Substitutions in a minibinder against a DUF3127 protein

The target is a DUF3127 domain-containing protein from Bacteroidota.

Target sequence: MSYEITGKLVAKFDIVQRTENFKTREFVIEKSEDINGRTITNYVKFQCVQDKTAMPDRFNLGEEVKVMFNIKGTKWMKDGRENYITNLDAWRMETVKLTSDVDMPPSANYNDMPPPGEVVDDLPF

Starting binder sequence: EPNEEERERMRRAFDRLLARFAAAPEDGDEEIFALFLIIIHYFDGDEREELRRELQEVIERKAAA

This is the structural model for those sequences.
Amino acid sequence: MSYEITGKLVAKFDIVQRTENFKTREFVIEKSEDINGRTITNYVKFQCVQDKTAMPDRFNLGEEVKVMFNIKGTKWMKDGRENYITNLDAWRMETVKLTSDVDMPPSANYNDMPPPGEVVDDLPF
Amino acid sequence: EPNEEERERMRRAFDRLLARFAAAPEDGDEEIFALFLIIIHYFDGDEREELRRELQEVIERKAAA
């Protein structure tokens, strides 16, 4: 199952060469949400692997990005104790587009609105 | 998502790292972590469970030695 989040890229860590054939990289998204007039901020760490470890380099710290990821994890037993791994596996990052919606109509409820085909109510597709 | 070729390469890398971990005298916590990361990133279904069990058996065998 795949998920996505948007937020500010605030940290990129060095690539970790786990083995001669396997490497990982972590980065952090700052997610700020306004809930009932209050800002709640969470820092979410993601991991990418192999060729995807170059992915964060396409973006600058402070940039608003969209991250697409899967939730991965497993467990094992050692010394009679269960251990758990949870990783947010990032597989795609995109810049959040600046919406240049220069002029959205201020309200949908005003009047006998003009024909849709000629005004800016163009959801062409 | 990894394609079949990527999964096959990573399966061979997993098998090689697992063999080295099994033979090594030390605890190998970093190797355990790397092996589980490979499992969760590259394998699903029956193969993922097979690899998880293989790694678990080596962990237990080393702990008993």

All structures and outcomes described here come from model predictions, and none has been measured in an experiment.

Problem. What follows from I38→G in helix 2 of the starting binder?

Solution. The substitution is predicted to be damaging. I38 rests against the target's F22, whereas with glycine the model cannot place the binder reliably. Glycine probably costs both a nonpolar contact and helix stability. The starting design remains the current lead.

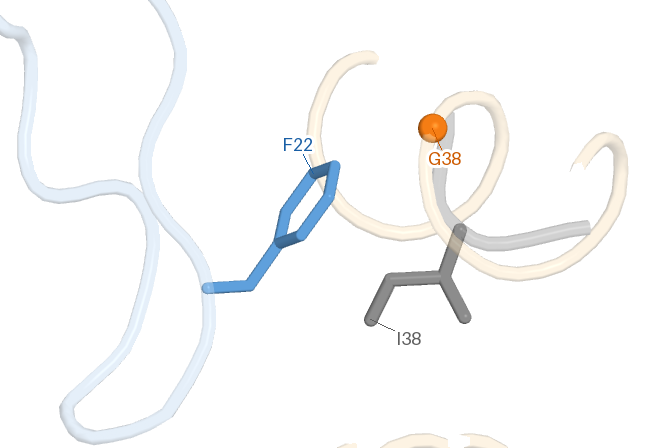
I38→G laid onto the earlier pose near target F22, with the old side chain gray, the new residue orange and the target's residues blue. Only one of the repeated predictions is pictured each time, with dashes for its possible hydrogen bonds; only those that persist from model to model count as bonds in the text.

Problem. How does the binder fare with I32→L, I40→M and Y42→F together, all in helix 2?

Solution. The modelled interface improves greatly, and this design becomes the current lead. M40 keeps isoleucine's backbone hydrogen bond to target K72 and its packing against K72, G73, T74 and N87. F42, lacking tyrosine's hydroxyl, holds target F22 and adds Q50. L32 gives up steady contact with target W76 and K78. Elsewhere, binder R9 and M10 reach target N21, while binder D29 loses its salt bridge to K78. No single substitution can be given the credit.

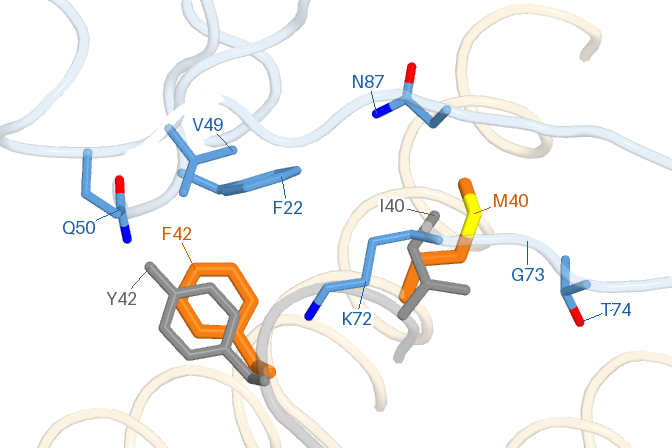
I40→M and Y42→F with target F22, V49, Q50, K72, G73, T74 and N87.

Problem. Does R20→I in helix 1 make a difference?

Solution. It underperforms badly in silico and is dropped. Neither side chain touches the target consistently, yet the binder moves and its F33 leaves target R18 and I85. Direct contacts do not explain this; isoleucine may simply suit the helix less well than arginine.

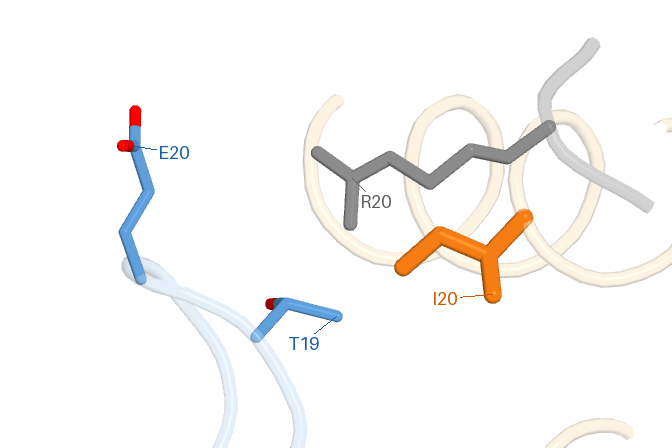
R20→I with target T19 and E20.

Problem. What about R9→H, earlier in the same helix?

Solution. The modelled interface deteriorates sharply, so R9 stays. Arginine lies against N21 in a target loop, and with histidine no dependable pose emerges. Reduced reach or helix propensity could contribute, but that small contact hardly explains so large an effect.

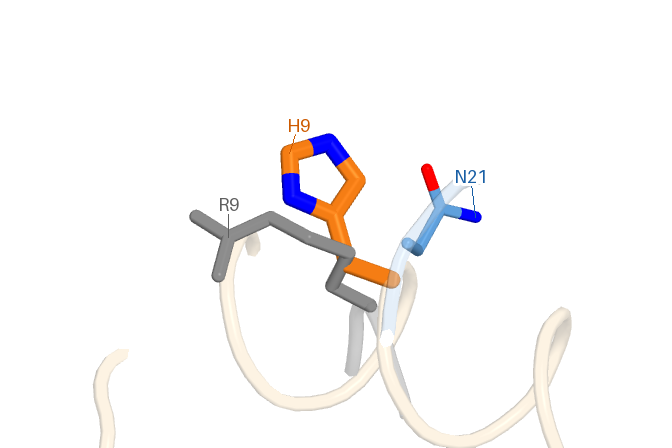
R9→H beside target N21.

Problem. Suppose helix 2 receives F36→I. What happens?

Solution. This design underperforms the current lead in silico and is set aside. F36 covers T74 and W76 on a target strand, but isoleucine holds neither steadily, and the binder shifts. Branching close to the backbone may keep it from reaching this surface.

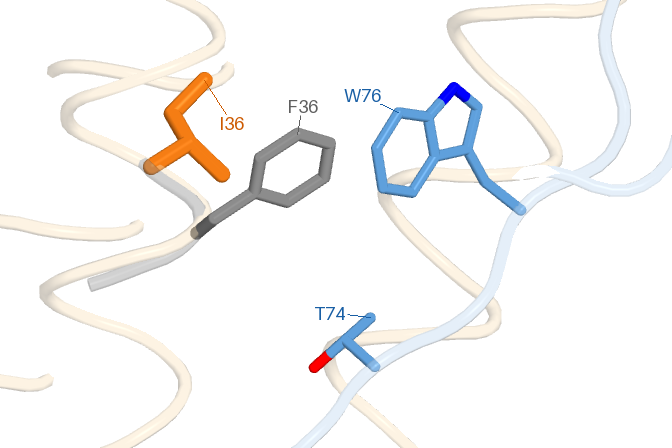
F36→I with target T74 and W76.

Problem. What does H41→F do in helix 2?

Solution. It is predicted to be advantageous, and the design becomes the current lead. Histidine touches target V49 and hydrogen-bonds to N87 and D89. Phenylalanine gives up those bonds but lies across Q47, V49, K72, N87 and D89, while binder L37 gains target T24. Broad packing appears to be worth more here than hydrogen bonds, even among mostly polar neighbours.

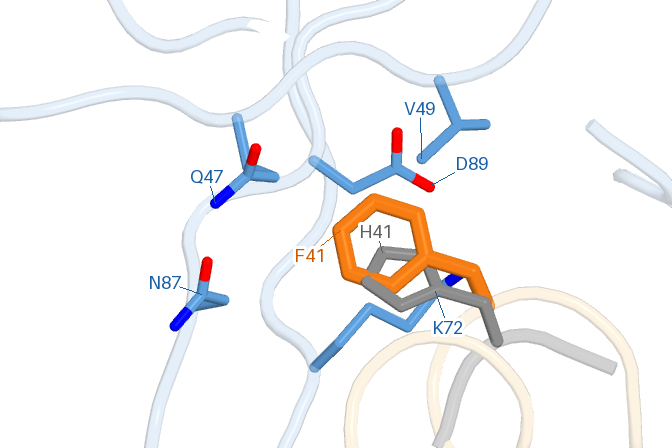
H41→F with target Q47, V49, K72, N87 and D89.

Problem. How do E6→L and M10→F in helix 1 fare alongside E60→D in helix 3?

Solution. The combination is predicted to be damaging, and none of it is kept. L6 reaches V120 and L123 near the target's C-terminus, F10 presses on target F22 and Q50, which methionine only brushed, and D60 grazes target M77. Meanwhile binder F42 loses Q50, perhaps displaced by F10. The blame cannot be divided, but new contacts evidently do not guarantee a gain.

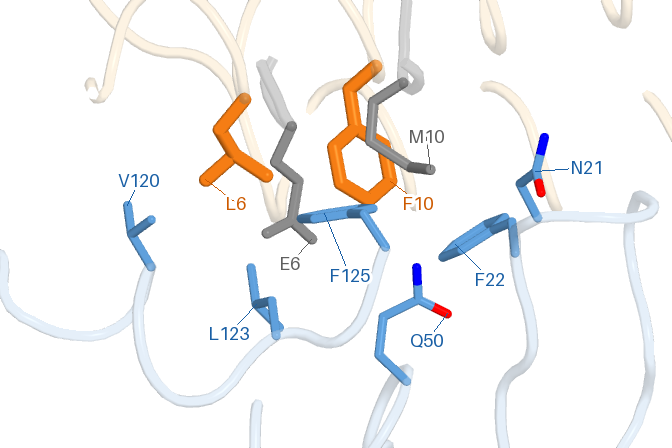
M10→F and E6→L with target N21, F22, Q50, V120, L123 and F125.

Problem. What is the effect of F41→D in helix 2?

Solution. The design falls far behind the current lead in silico. Aspartate forms a salt bridge with target K72 but abandons Q47, V49, N87 and D89, and the binder is repositioned. The charge pair seemingly cannot replace the ring's packing, and target D89 may repel the new acid. F41 stays.

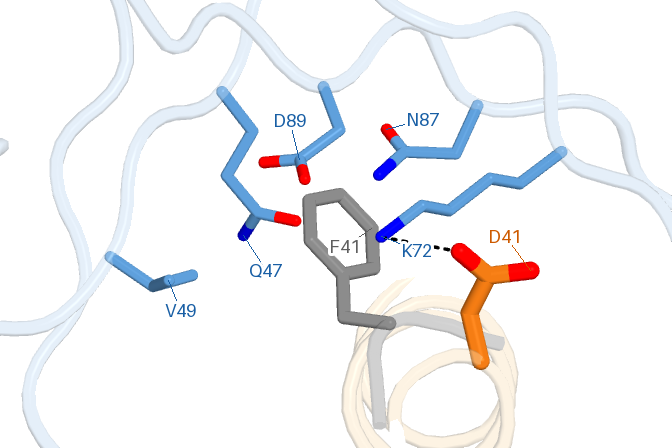
F41→D with target Q47, V49, K72, N87 and D89.

Problem. Where does F36→L, also in helix 2, leave the binder?

Solution. It outperforms the current lead in silico and takes its place. Leucine keeps target T74 and W76, though it lets go of I85. Binder I59 gains target K78, and binder L37 loses T24. An aromatic ring thus seems unnecessary. Leucine branches farther out than isoleucine and suits helices better, which may explain their different results.

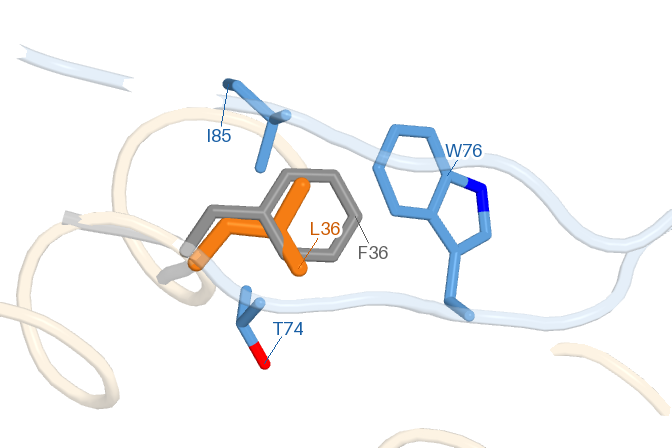
F36→L with target T74, W76 and I85.

Problem. How does the binder respond to F41→S?

Solution. The substitution is predicted to be severely damaging and is discarded. Serine's residue touches target K72 and makes a backbone hydrogen bond there, but the contacts with Q47, V49, N87 and D89 disappear and the pose changes. As with aspartate, a small polar side chain apparently leaves too much of this patch uncovered.

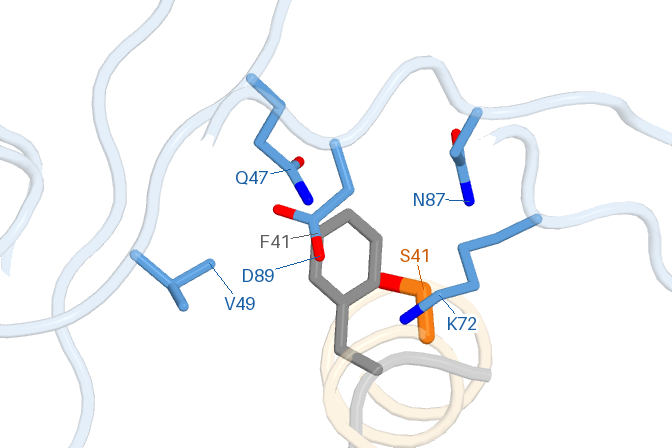
F41→S with target Q47, V49, K72, N87 and D89.

Problem. What comes of I38→F in helix 2?

Solution. The modelled interface deteriorates, so I38 is retained. The ring keeps target F22 and adds T19, but binder M10 loses F22, possibly through crowding. Since glycine also fares worse, this position seems to favor a nonpolar side chain of intermediate size.

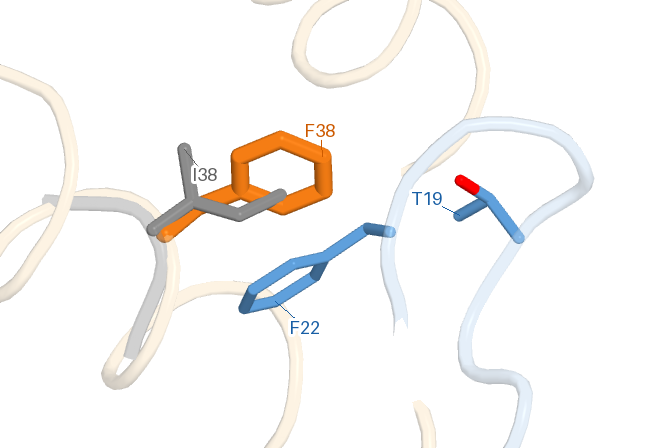
I38→F with target T19 and F22.

Problem. Does N3→D, at the start of helix 1, matter?

Solution. It is predicted to be tolerated, with about the same result as before. Neither residue has a lasting contact with the target, which probably explains why the added charge matters little. The current lead keeps N3.

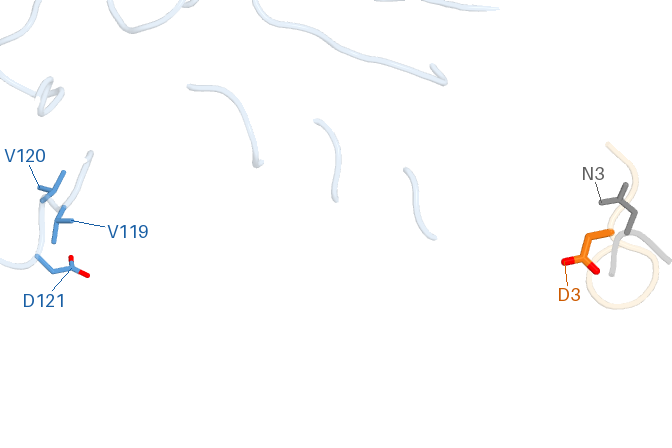
N3→D with target V119, V120 and D121.

Problem. What happens with F42→S in helix 2?

Solution. This design underperforms by a wide margin in silico and is not kept. Phenylalanine nestles against target F22, V49 and Q50, while serine only skims F22 and V49. The binder shifts, taking its F33 and A34 off target R18. The ring probably helps anchor the whole helix.

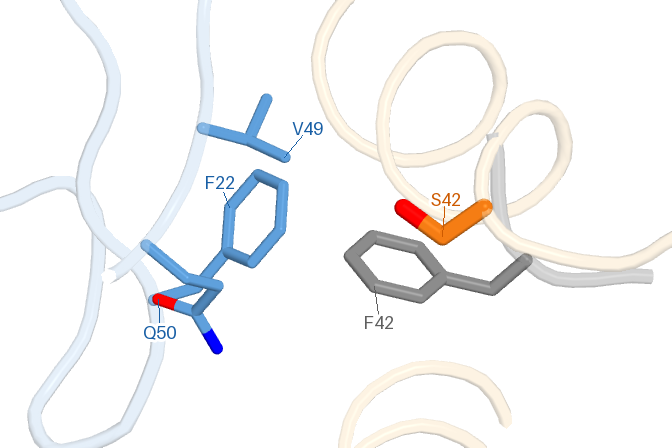
F42→S with target F22, V49 and Q50.

Problem. And D27→Q, in the binder loop before helix 2?

Solution. The modelled interface is essentially as good as before. Aspartate only grazes target K78, and glutamine makes no persistent contact, so that potential charge pair appears to contribute little. The current lead is unchanged.

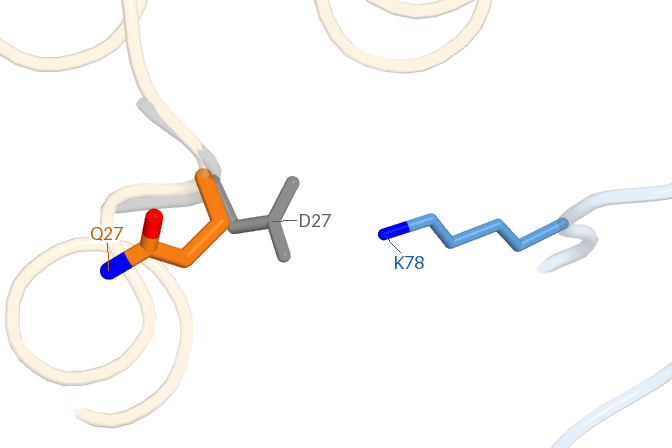
D27→Q near target K78.

Problem. What does L32→A do, early in helix 2?

Solution. It is predicted to be damaging, and L32 stays. In the current lead, leucine leans on target W76, a contact alanine does not maintain. A methyl group is probably too short to reach the tryptophan ring.

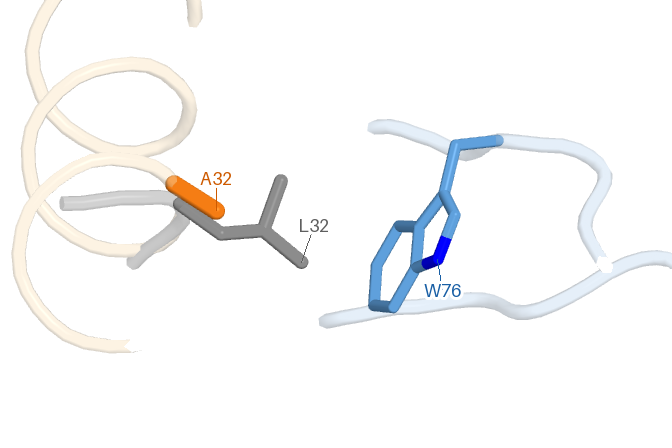
L32→A with target W76.

Problem. How does R52→K fare in helix 3?

Solution. The substitution is tolerated in silico, but brings no clear gain and is not adopted. Arginine packs against target K75 and hydrogen-bonds to its backbone, at the price of bringing positive charges together. Lysine only brushes T74 and K75, while binder L36 trades target T74 for I85. The lost bond and the eased repulsion may roughly cancel.

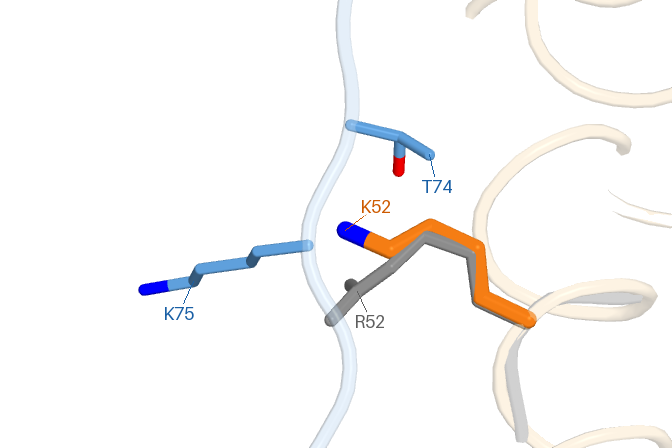
R52→K with target T74 and K75.

Problem. What results from P2→E and R9→D in helix 1, combined with L36→K in helix 2?

Solution. The modelled interface deteriorates, and the current lead stands. Position 2 has no stable target contact either way, and D9 grazes target N21 much as arginine does. K36 still lies on target T74 and W76, but binder M40 loses N87 and binder I59 loses K78. A charge against W76 may be costly, as may replacing R9, but this design cannot separate the causes.

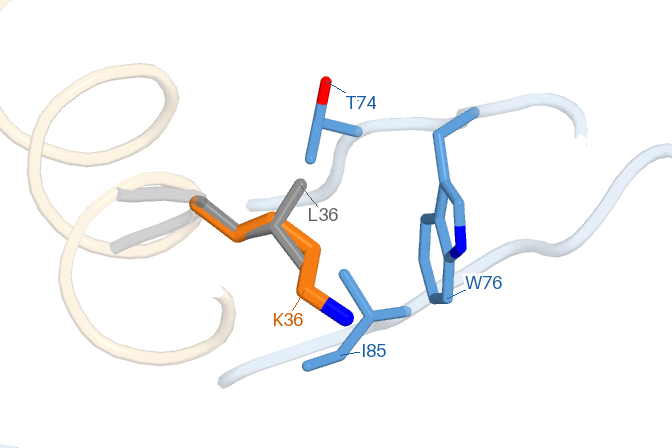
L36→K with target T74, W76 and I85.

The best design overall carries I32→L, F36→L, I40→M, H41→F and Y42→F. It far outperforms the starting binder in silico, and its interface is predicted with confidence.

Final binder sequence: EPNEEERERMRRAFDRLLARFAAAPEDGDEELFALLLIIMFFFDGDEREELRRELQEVIERKAAA

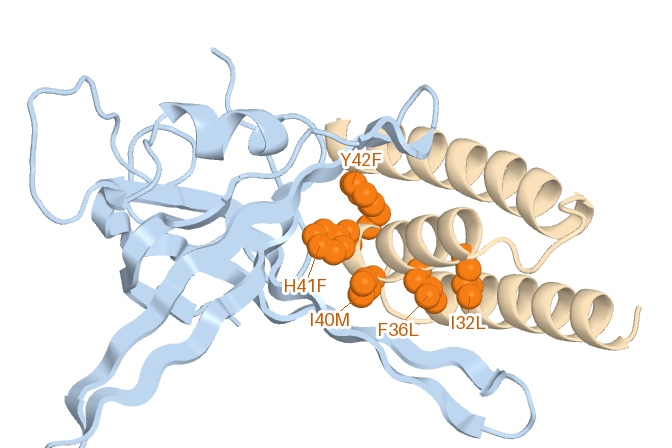
The final complex, with the target pale blue, the binder pale orange and the side chains that differ from the start as orange spheres.

For this target, the predictions favor a largely nonpolar helix 2 laid across its strands. Binder positions 41 and 42 do best with phenylalanine, the first covering target Q47, V49, N87 and D89, the second F22, V49 and Q50. Leucines at 32 and 36 suit target W76, and a medium-sized isoleucine at 38 suits F22. Methionine at 40 spans target K72 to T74, though its benefit is never isolated. Binder F33 against target R18 and I85, and helix 3 along target G73 to K78, extend the interface without those roles being tested in full.

The predictions argue against small polar residues at 41 or 42, glycine or phenylalanine at 38, isoleucine at 36 and alanine at 32. They also favor keeping R9 and R20 despite their sparse contacts, while positions 3, 27 and 52 accept the modest changes tried. Above all, they favor well-fitted packing over an isolated hydrogen bond or salt bridge.